User: The target is plastocyanin A/B from Petroselinum crispum: AEVKLGSDDGGLVFSPSSFTVAAGEKITFKNNAGFPHNIVFDEDEVPAGVNAEKISQPEYLNGAGETYEVTLTEKGTYKFYCEPHAGAGMKGEVTVN

The starting antibody Fv, numbered sequentially along each chain, is: VH: QVQLVQSGAEVKKPGASVKVSCKASGYTFLESHIHWVRQAPGQGLEWMGYIDTLVDFAKYAQNFQDRVTMTRDTSISTAYMELSRLRSDDTAVYYCARDDYASRLYAFDYWGQGTTVTVSS VL: DIVMSQSPSSLSASVGDRVTITCKSSQSLYRSHRKKNSLAWYQQKPGKSPKLLIYWADSLQSGVPDRFSGSGSGTDFTLTISSLQPEDFATYYCQQYYSPSTFGQGTKLEIK

Structure prediction before any mutation:
């Protein structure tokens, strides 16, 4: 699955902001517009036993086309956000089936 | 050198509005948030909200939500805070402050000089 | 909202004293992905804007003397001045910036 960081019109959003993947499916977050961006999983908003720190990308992606790839194996819903832009609504969720 | 310069003191009557400006220089305006903090006489600091300078998005403290508007003009690196339906207990010094996305996200490393707003009947 | 409780509200001390000011939050300020607490300390002198001293609870802002230090984690935080100087008599504020930002009520530090 591919997720844009910033929409094509420059909106501060994950695109898509809500999606589903199979366990073990690769997720690619790709820097698109309105950077810098990061991807932080909230430790209170991930399935039990998941280490939110290990799946997060706290370092900023500063250039167009920069990527962060992650694979999620525990079933459930994971919520994430972009720290500098969370106030503007840059938040997302992924469901692992 | 980073500098935030605010507009001058204002005297207002209850029910009026005030708009305070904050002109930024010495850094990349679009890579920051501008926060507004007020301080009533003899009182502590009260956070009012911020604007994201890259997009026209503001987030307000709940008790100001229905009376405050924060905007910016990127062509002149200036943020604005407008407070409407003024009351006497809105008498305060109003500060702008920036956070730097890079290392101090939401901590305020530079502050404006403050703008005194007096609301009296 | 996260409530910040600062103590003491005022404090008298002499030049050369070691001074501590405490700040307590109503919930944890710890960010595990940063391994840091979203807590800052400011100094304000009469008629002046606040000045940032400490960010991330224990990181010293550039240009701030190293007699200032911050410590604590989770909900309990301390600002320490190891040897008080005449220019340190001011009001001190803690600030949480976990969500949305709030300040403690301030601690006024006066000359004894």

Expert: Every structure and every effect on binding here is a computational prediction, not a measurement.

User: How would a design with heavy-chain D56E + A58G and light-chain S32G fare against the starting one?

Expert: Likely on par, so the start remains the working design. Neither heavy-chain position keeps in touch with the target, before or after. Light-chain S32 hydrogen-bonds to target E43, whereas glycine bonds through its backbone to target D42. The binder also shifts, moving heavy-chain H33 from target P84 to H85.

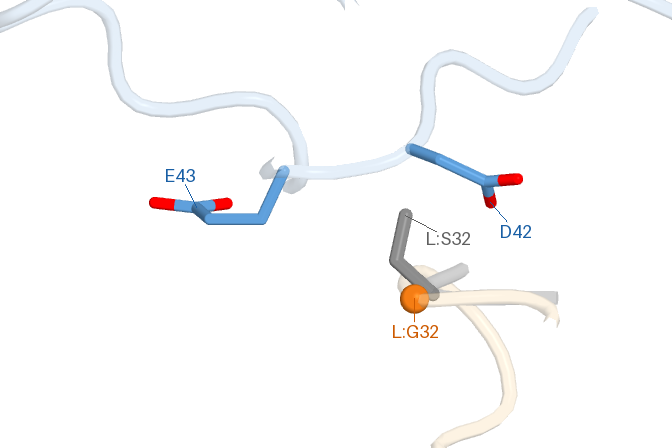
Light-chain S32G, with the old binder overlaid on the new pose, the old side chain gray, the new residue orange, and target D42 and E43 blue. Each close-up shows one of several predicted models, with close polar atoms joined by dashes; the discussion ignores those that don't recur across predictions.

User: Assume heavy-chain D52Y + F57W + Y101E. Is binding predicted to drop?

Expert: Yes, steeply. Originally, D52 grazes target L12, P84 and H85, F57 rests on target G87 and A88, and Y101 lies against target P36 and P84. The variant cannot be placed reliably, so crowding by larger rings, or a charge against the prolines, is only a possible cause.

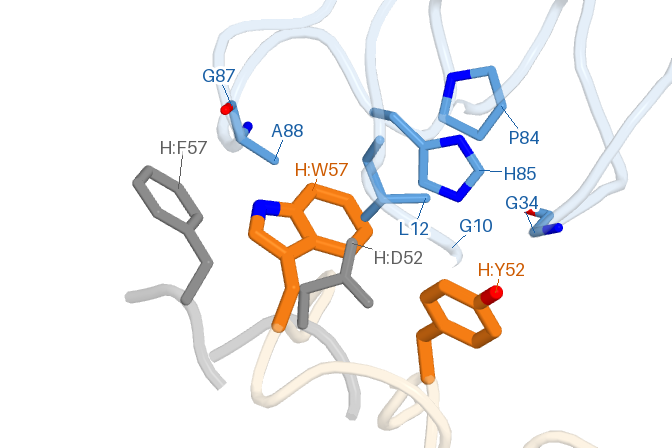
Heavy-chain F57W + D52Y, with target L12, P84, H85, G87 and A88.

User: Does heavy-chain R104Q + light-chain S32G enhance predicted affinity?

Expert: No, predicted affinity diminishes. R104 has no lasting partner, while S32 bonds to target E43. The new pose is uncertain, so the contacts do not explain the loss.

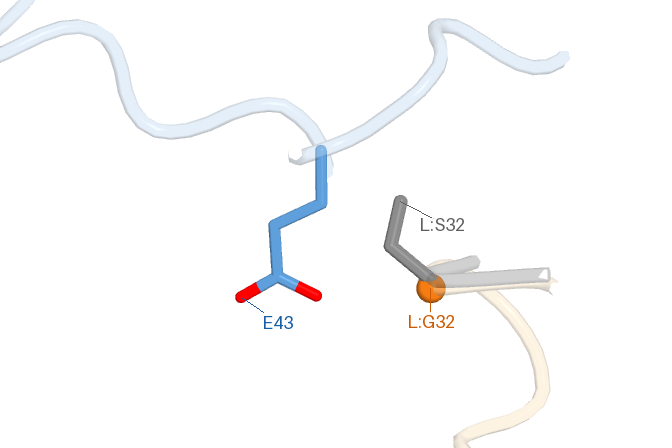
Light-chain S32G, old binder overlaid on the new pose, with target E43.

User: True or false: heavy-chain F57Y + Y101I + L105W is expected to favor binding.

Expert: False; it is expected to disfavor binding. F57 covers target G87 and A88, Y101 target P36 and P84, and L105 target E83 and P84. Reshaping them together may spoil the fit, but no dependable pose shows how.

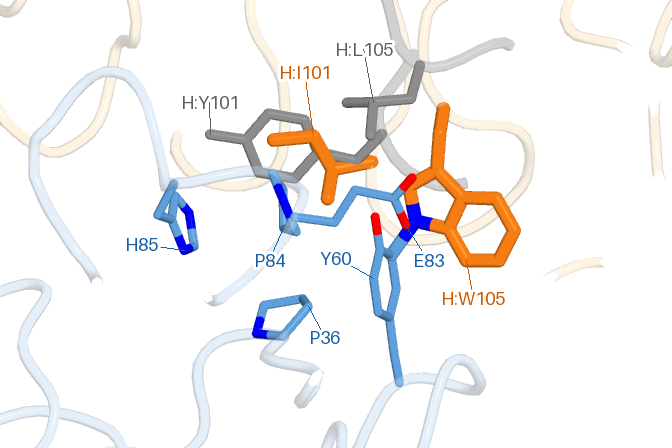
Heavy-chain Y101I + L105W, with target P36, Y60, E83 and P84.

User: Label heavy-chain Y101Q + A102D a predicted gain, loss or neutral.

Expert: A predicted loss. Glutamine removes the ring lying against target P36 and P84, and aspartate adds charge where A102 brushes target Y60. Either could hurt, and the resulting arrangement is unclear.

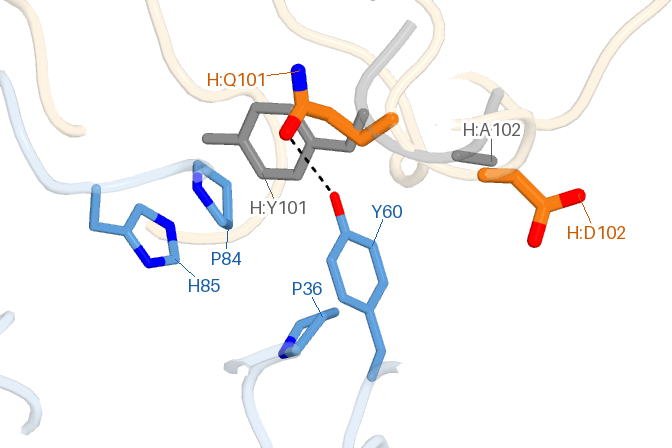
Heavy-chain Y101Q + A102D, with target P36, Y60, P84 and H85.

User: Would heavy-chain E31V + L54I + R104Q make modelled binding worse or better?

Expert: Far better in the model, and this becomes the working design. E31 and R104 have no stable partners, but V31 packs against target P36, and Q104 lies against target Y60 while hydrogen-bonding to the backbone of target P58. Position 54 moves from target G34 to F35. Branched hydrocarbon side chains plausibly suit the nonpolar F35 and P36 patch, though no single change can take the credit.

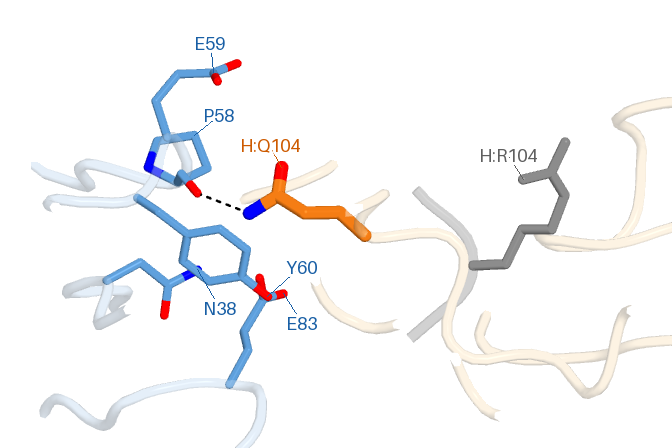
Heavy-chain R104Q, old binder overlaid on the new pose, with target P58, E59 and Y60.

User: How would heavy-chain Q104G fare against that design?

Expert: Likely worse. Glycine loses the hydrogen bond to target P58 and only skims target Y60. This lone change suggests that glutamine's reach and amide group matter here.

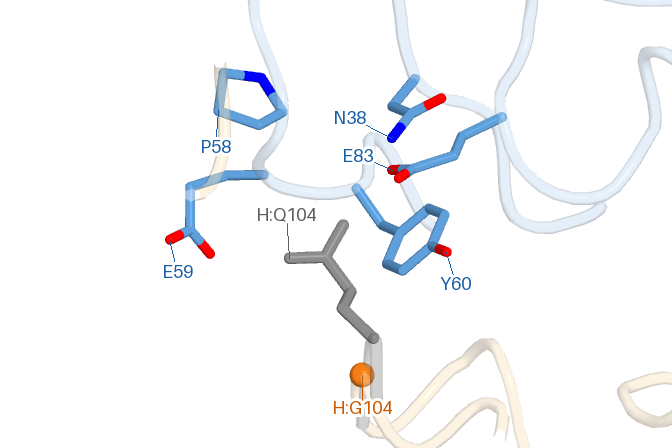
Heavy-chain Q104G, with target P58, E59 and Y60.

User: Suppose heavy-chain V55F + light-chain S32D. Is binding predicted to drop?

Expert: Yes, it is predicted to drop. Phenylalanine keeps valine's contacts with target L12 and F35 and adds target H37 and H85. Aspartate keeps serine's bond to the target E43 backbone but brings negative charge close to target D42, E43 and D44. Repulsion may outweigh the added packing.

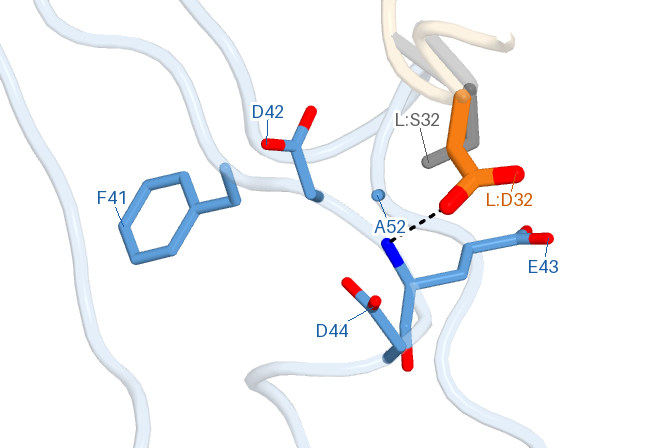
Light-chain S32D, with target D42, E43 and D44.

User: Does heavy-chain F57A + Y101R show enhanced computed affinity?

Expert: No, computed affinity is greatly diminished. The changes remove the ring covering target G87 and A88, and the tyrosine that now lies against target P84 and bonds to H85. Lost aromatic packing is a reasonable guess, without a trustworthy new pose.

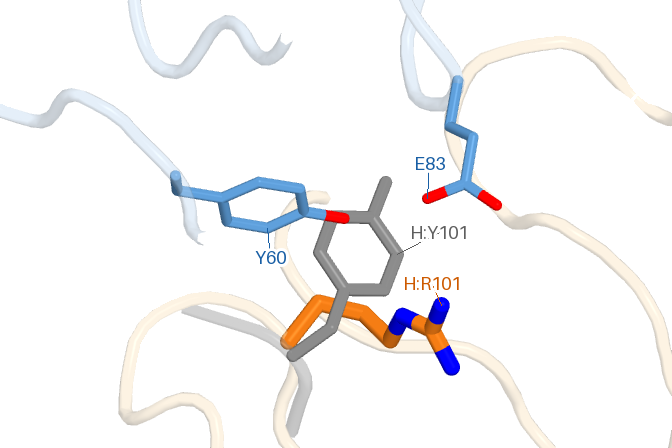
Heavy-chain Y101R, old binder overlaid on the new pose, with target Y60 and E83.

User: True or false: heavy-chain A102I with light-chain R34I + K35N is predicted to favor binding.

Expert: False; predicted binding is far worse. A102 hardly meets target Y60, but R34 and K35 form salt bridges with target E83 and E53, respectively. Neutral replacements cannot pair with those charges, a likely cost, although the variant's placement is unresolved.

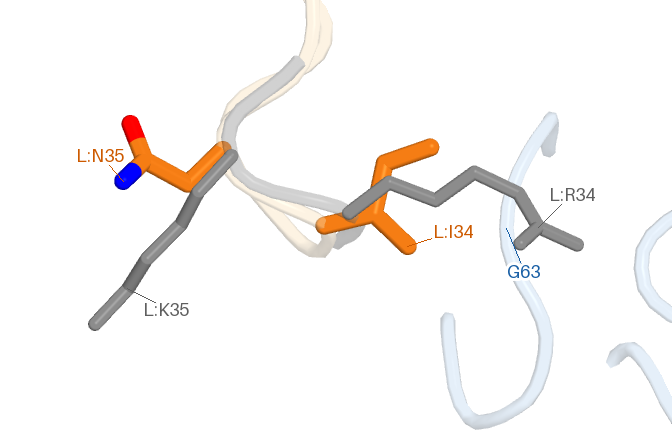
Light-chain R34I + K35N, old binder overlaid on the new pose, with target G63.

User: Is light-chain S32N a gain, a loss or neutral?

Expert: A predicted loss. Serine nestles against target E43 and bonds to its backbone. Asparagine still bonds to E43 but loses that packing, and neighboring light-chain R31 loses its links to target D42 and Y81. The larger side chain may unsettle the loop.

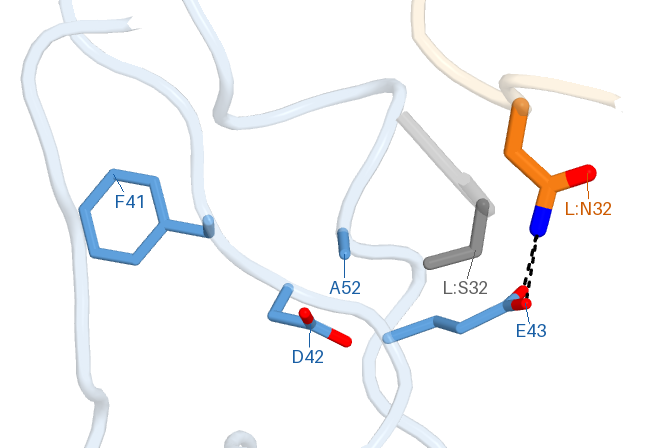
Light-chain S32N, with target F41, D42 and E43.

User: Hypothetically, would heavy-chain D52E + L105N with light-chain S32G be worse or better?

Expert: Better, by prediction, and all three enter the working design. D52 hydrogen-bonds to target H85, while the longer glutamate instead packs against target L12 and A88. Position 105 has no persistent contact either way, and G32 holds target E43 through its own backbone. S32G also appears in earlier level and losing designs, so its own contribution is unclear.

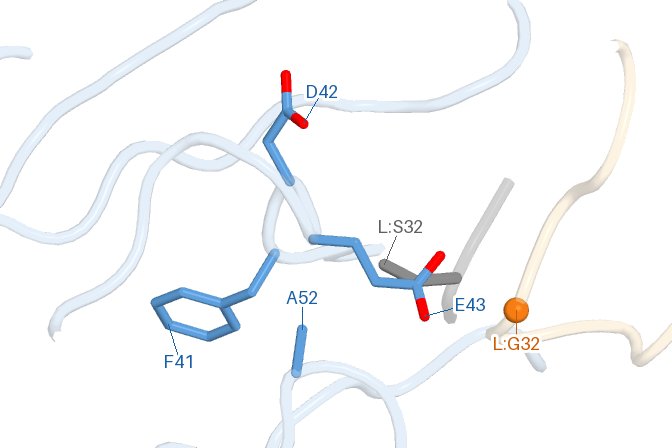
Light-chain S32G, with target F41, D42 and E43.

User: Were the binder to carry heavy-chain S103K, how would it fare?

Expert: Likely on par, so the working design keeps serine. Neither residue engages the target steadily. Heavy-chain Y106 loses its hydrogen bond to target Y60, without evident cost.

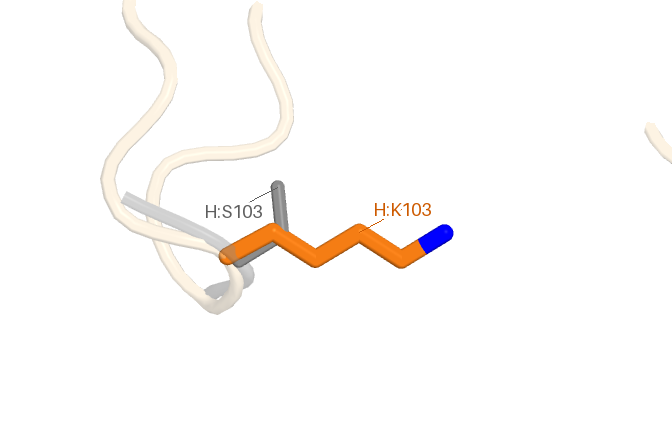
Heavy-chain S103K, with no target residue close enough to draw.

User: Assume heavy-chain D99E + light-chain S99D. Is binding predicted to drop?

Expert: No, it is predicted to rise slightly, and both are kept. Neither position has a lasting target contact, before or after. Light-chain R31 regains a salt bridge and light-chain H33 a hydrogen bond with target D42, so the benefit may be indirect.

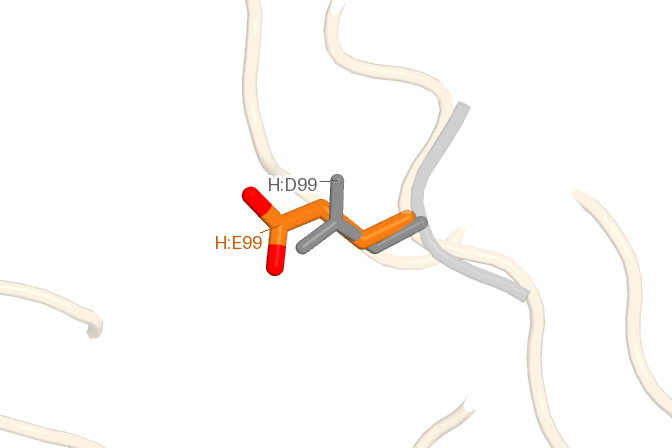
Heavy-chain D99E, with no target residue near enough to show.

User: Does heavy-chain I54K enhance expected affinity?

Expert: No, expected affinity falls sharply. Isoleucine packs against target L12 and F35, while lysine keeps only F35. Heavy-chain V31, H33 and E52 also lose packing on target F35, P84 and L12, respectively. A flexible, charged side chain appears ill suited to this hydrophobic patch.

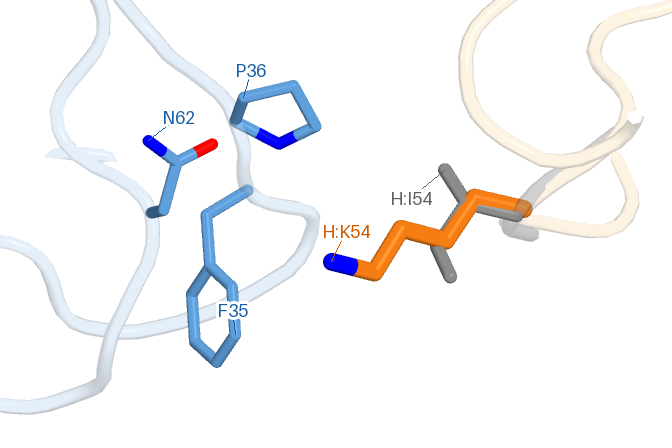
Heavy-chain I54K, old binder overlaid on the new pose, with target F35, P36 and N62.

User: True or false: heavy-chain H33T + A102M with light-chain H33R would favor modelled binding.

Expert: False; modelled binding is much worse. Heavy-chain H33 rests on target P84 and bonds to its backbone, and A102 grazes target Y60. Light-chain H33 packs against target V40 and E83 and bonds to D42 and E83. No reliable pose emerges, but the replacements may fail to reproduce the histidines' mix of packing and hydrogen bonding.

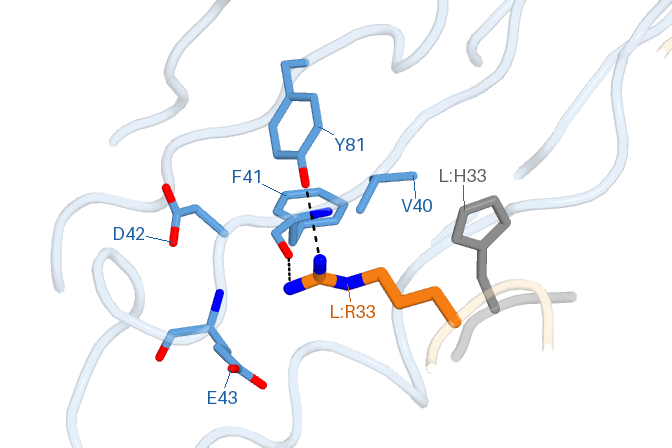
Light-chain H33R, old binder overlaid on the new pose, with target V40, D42 and Y81.

User: Label heavy-chain V55I with light-chain H33N + R34V as gain, loss or neutral.

Expert: A large predicted loss. V55 touches target L12, and isoleucine is a modest enlargement. The light-chain changes remove the ring against target V40 and the salt bridge to target E83. They seem the likelier cause, though the new geometry is uncertain.

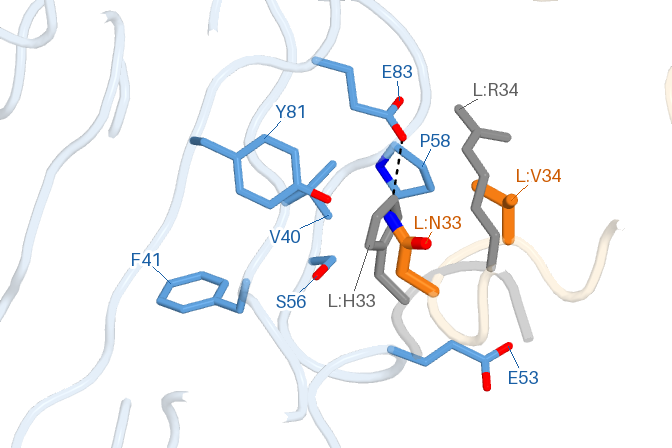
Light-chain H33N + R34V, with target V40, Y81 and E83.

User: Would heavy-chain I54V + light-chain R34H make the binder worse or better?

Expert: Far worse, in the prediction. Valine still meets target L12 and F35. Histidine touches and hydrogen-bonds to target E83 but loses arginine's salt bridge, while light-chain R31 and H33 lose their bonds to target D42. That points toward the missing positive charge, without isolating it.

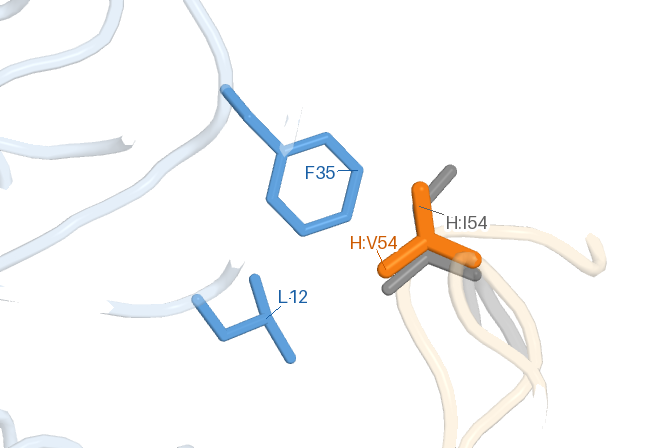
Heavy-chain I54V, with target L12 and F35.

User: How would heavy-chain T53L fare against the working design?

Expert: Likely slightly better, and it is kept. Neither residue makes sustained contact with the target, and heavy-chain E52 loses its packing against target A88. The contacts do not explain this gain.

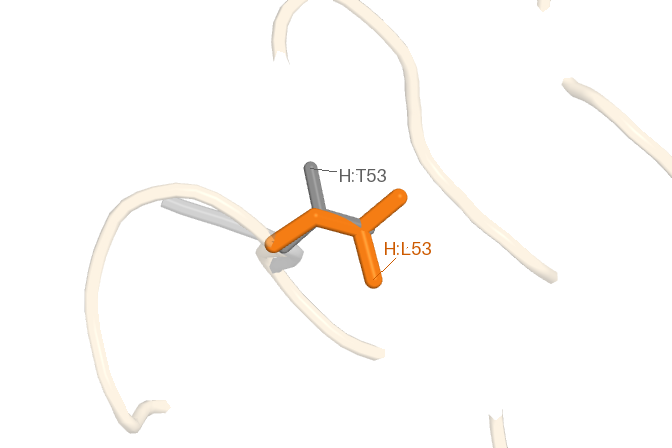
Heavy-chain T53L, with no target residue close enough to draw.

User: Which design is best overall?

Expert: The one with heavy-chain E31V + D52E + T53L + L54I + D99E + R104Q + L105N and light-chain S32G + S99D. It is predicted to bind far better than the start, with a confidently modelled interface.

Its sequence is: VH: QVQLVQSGAEVKKPGASVKVSCKASGYTFLVSHIHWVRQAPGQGLEWMGYIELIVDFAKYAQNFQDRVTMTRDTSISTAYMELSRLRSDDTAVYYCAREDYASQNYAFDYWGQGTTVTVSS VL: DIVMSQSPSSLSASVGDRVTITCKSSQSLYRGHRKKNSLAWYQQKPGKSPKLLIYWADSLQSGVPDRFSGSGSGTDFTLTISSLQPEDFATYYCQQYYDPSTFGQGTKLEIK

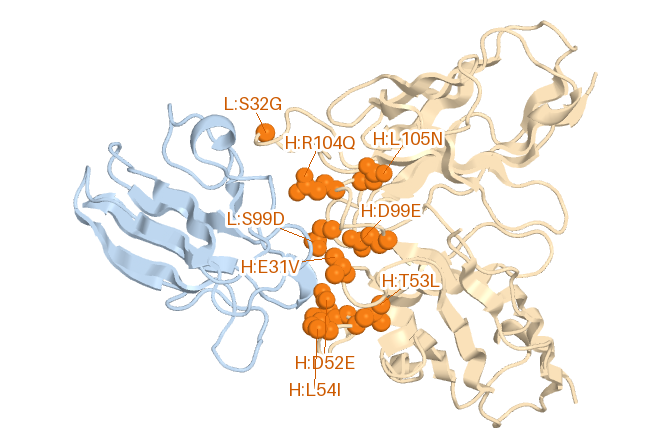
The whole final complex, with the target pale blue, the binder pale orange, and side chains that differ from the start as orange spheres.

User: What does this target want from a binder?

Expert: The predictions favor nonpolar side chains against target L12, F35 and P36, supplied by heavy-chain V31, I54 and V55, with heavy-chain E52 also reaching L12. They favor keeping the rings of heavy-chain H33, F57, Y101 and Y106 along the target stretch from E83 to A88, although none is tested alone and Y106 is never changed. At heavy-chain 104, they favor a glutamine that reaches target P58 and Y60.

Against the target's acidic D42, E53 and E83, they favor positive light-chain R31, R34 and K35, a hydrogen-bonding light-chain H33, and a small, neutral glycine or serine at light-chain 32.

The clearest things to avoid are lysine at heavy-chain 54, glycine at heavy-chain 104 and asparagine at light-chain 32. Combined changes also argue against aspartate at light-chain 32, replacing heavy-chain Y101, or giving up the charge of light-chain R34.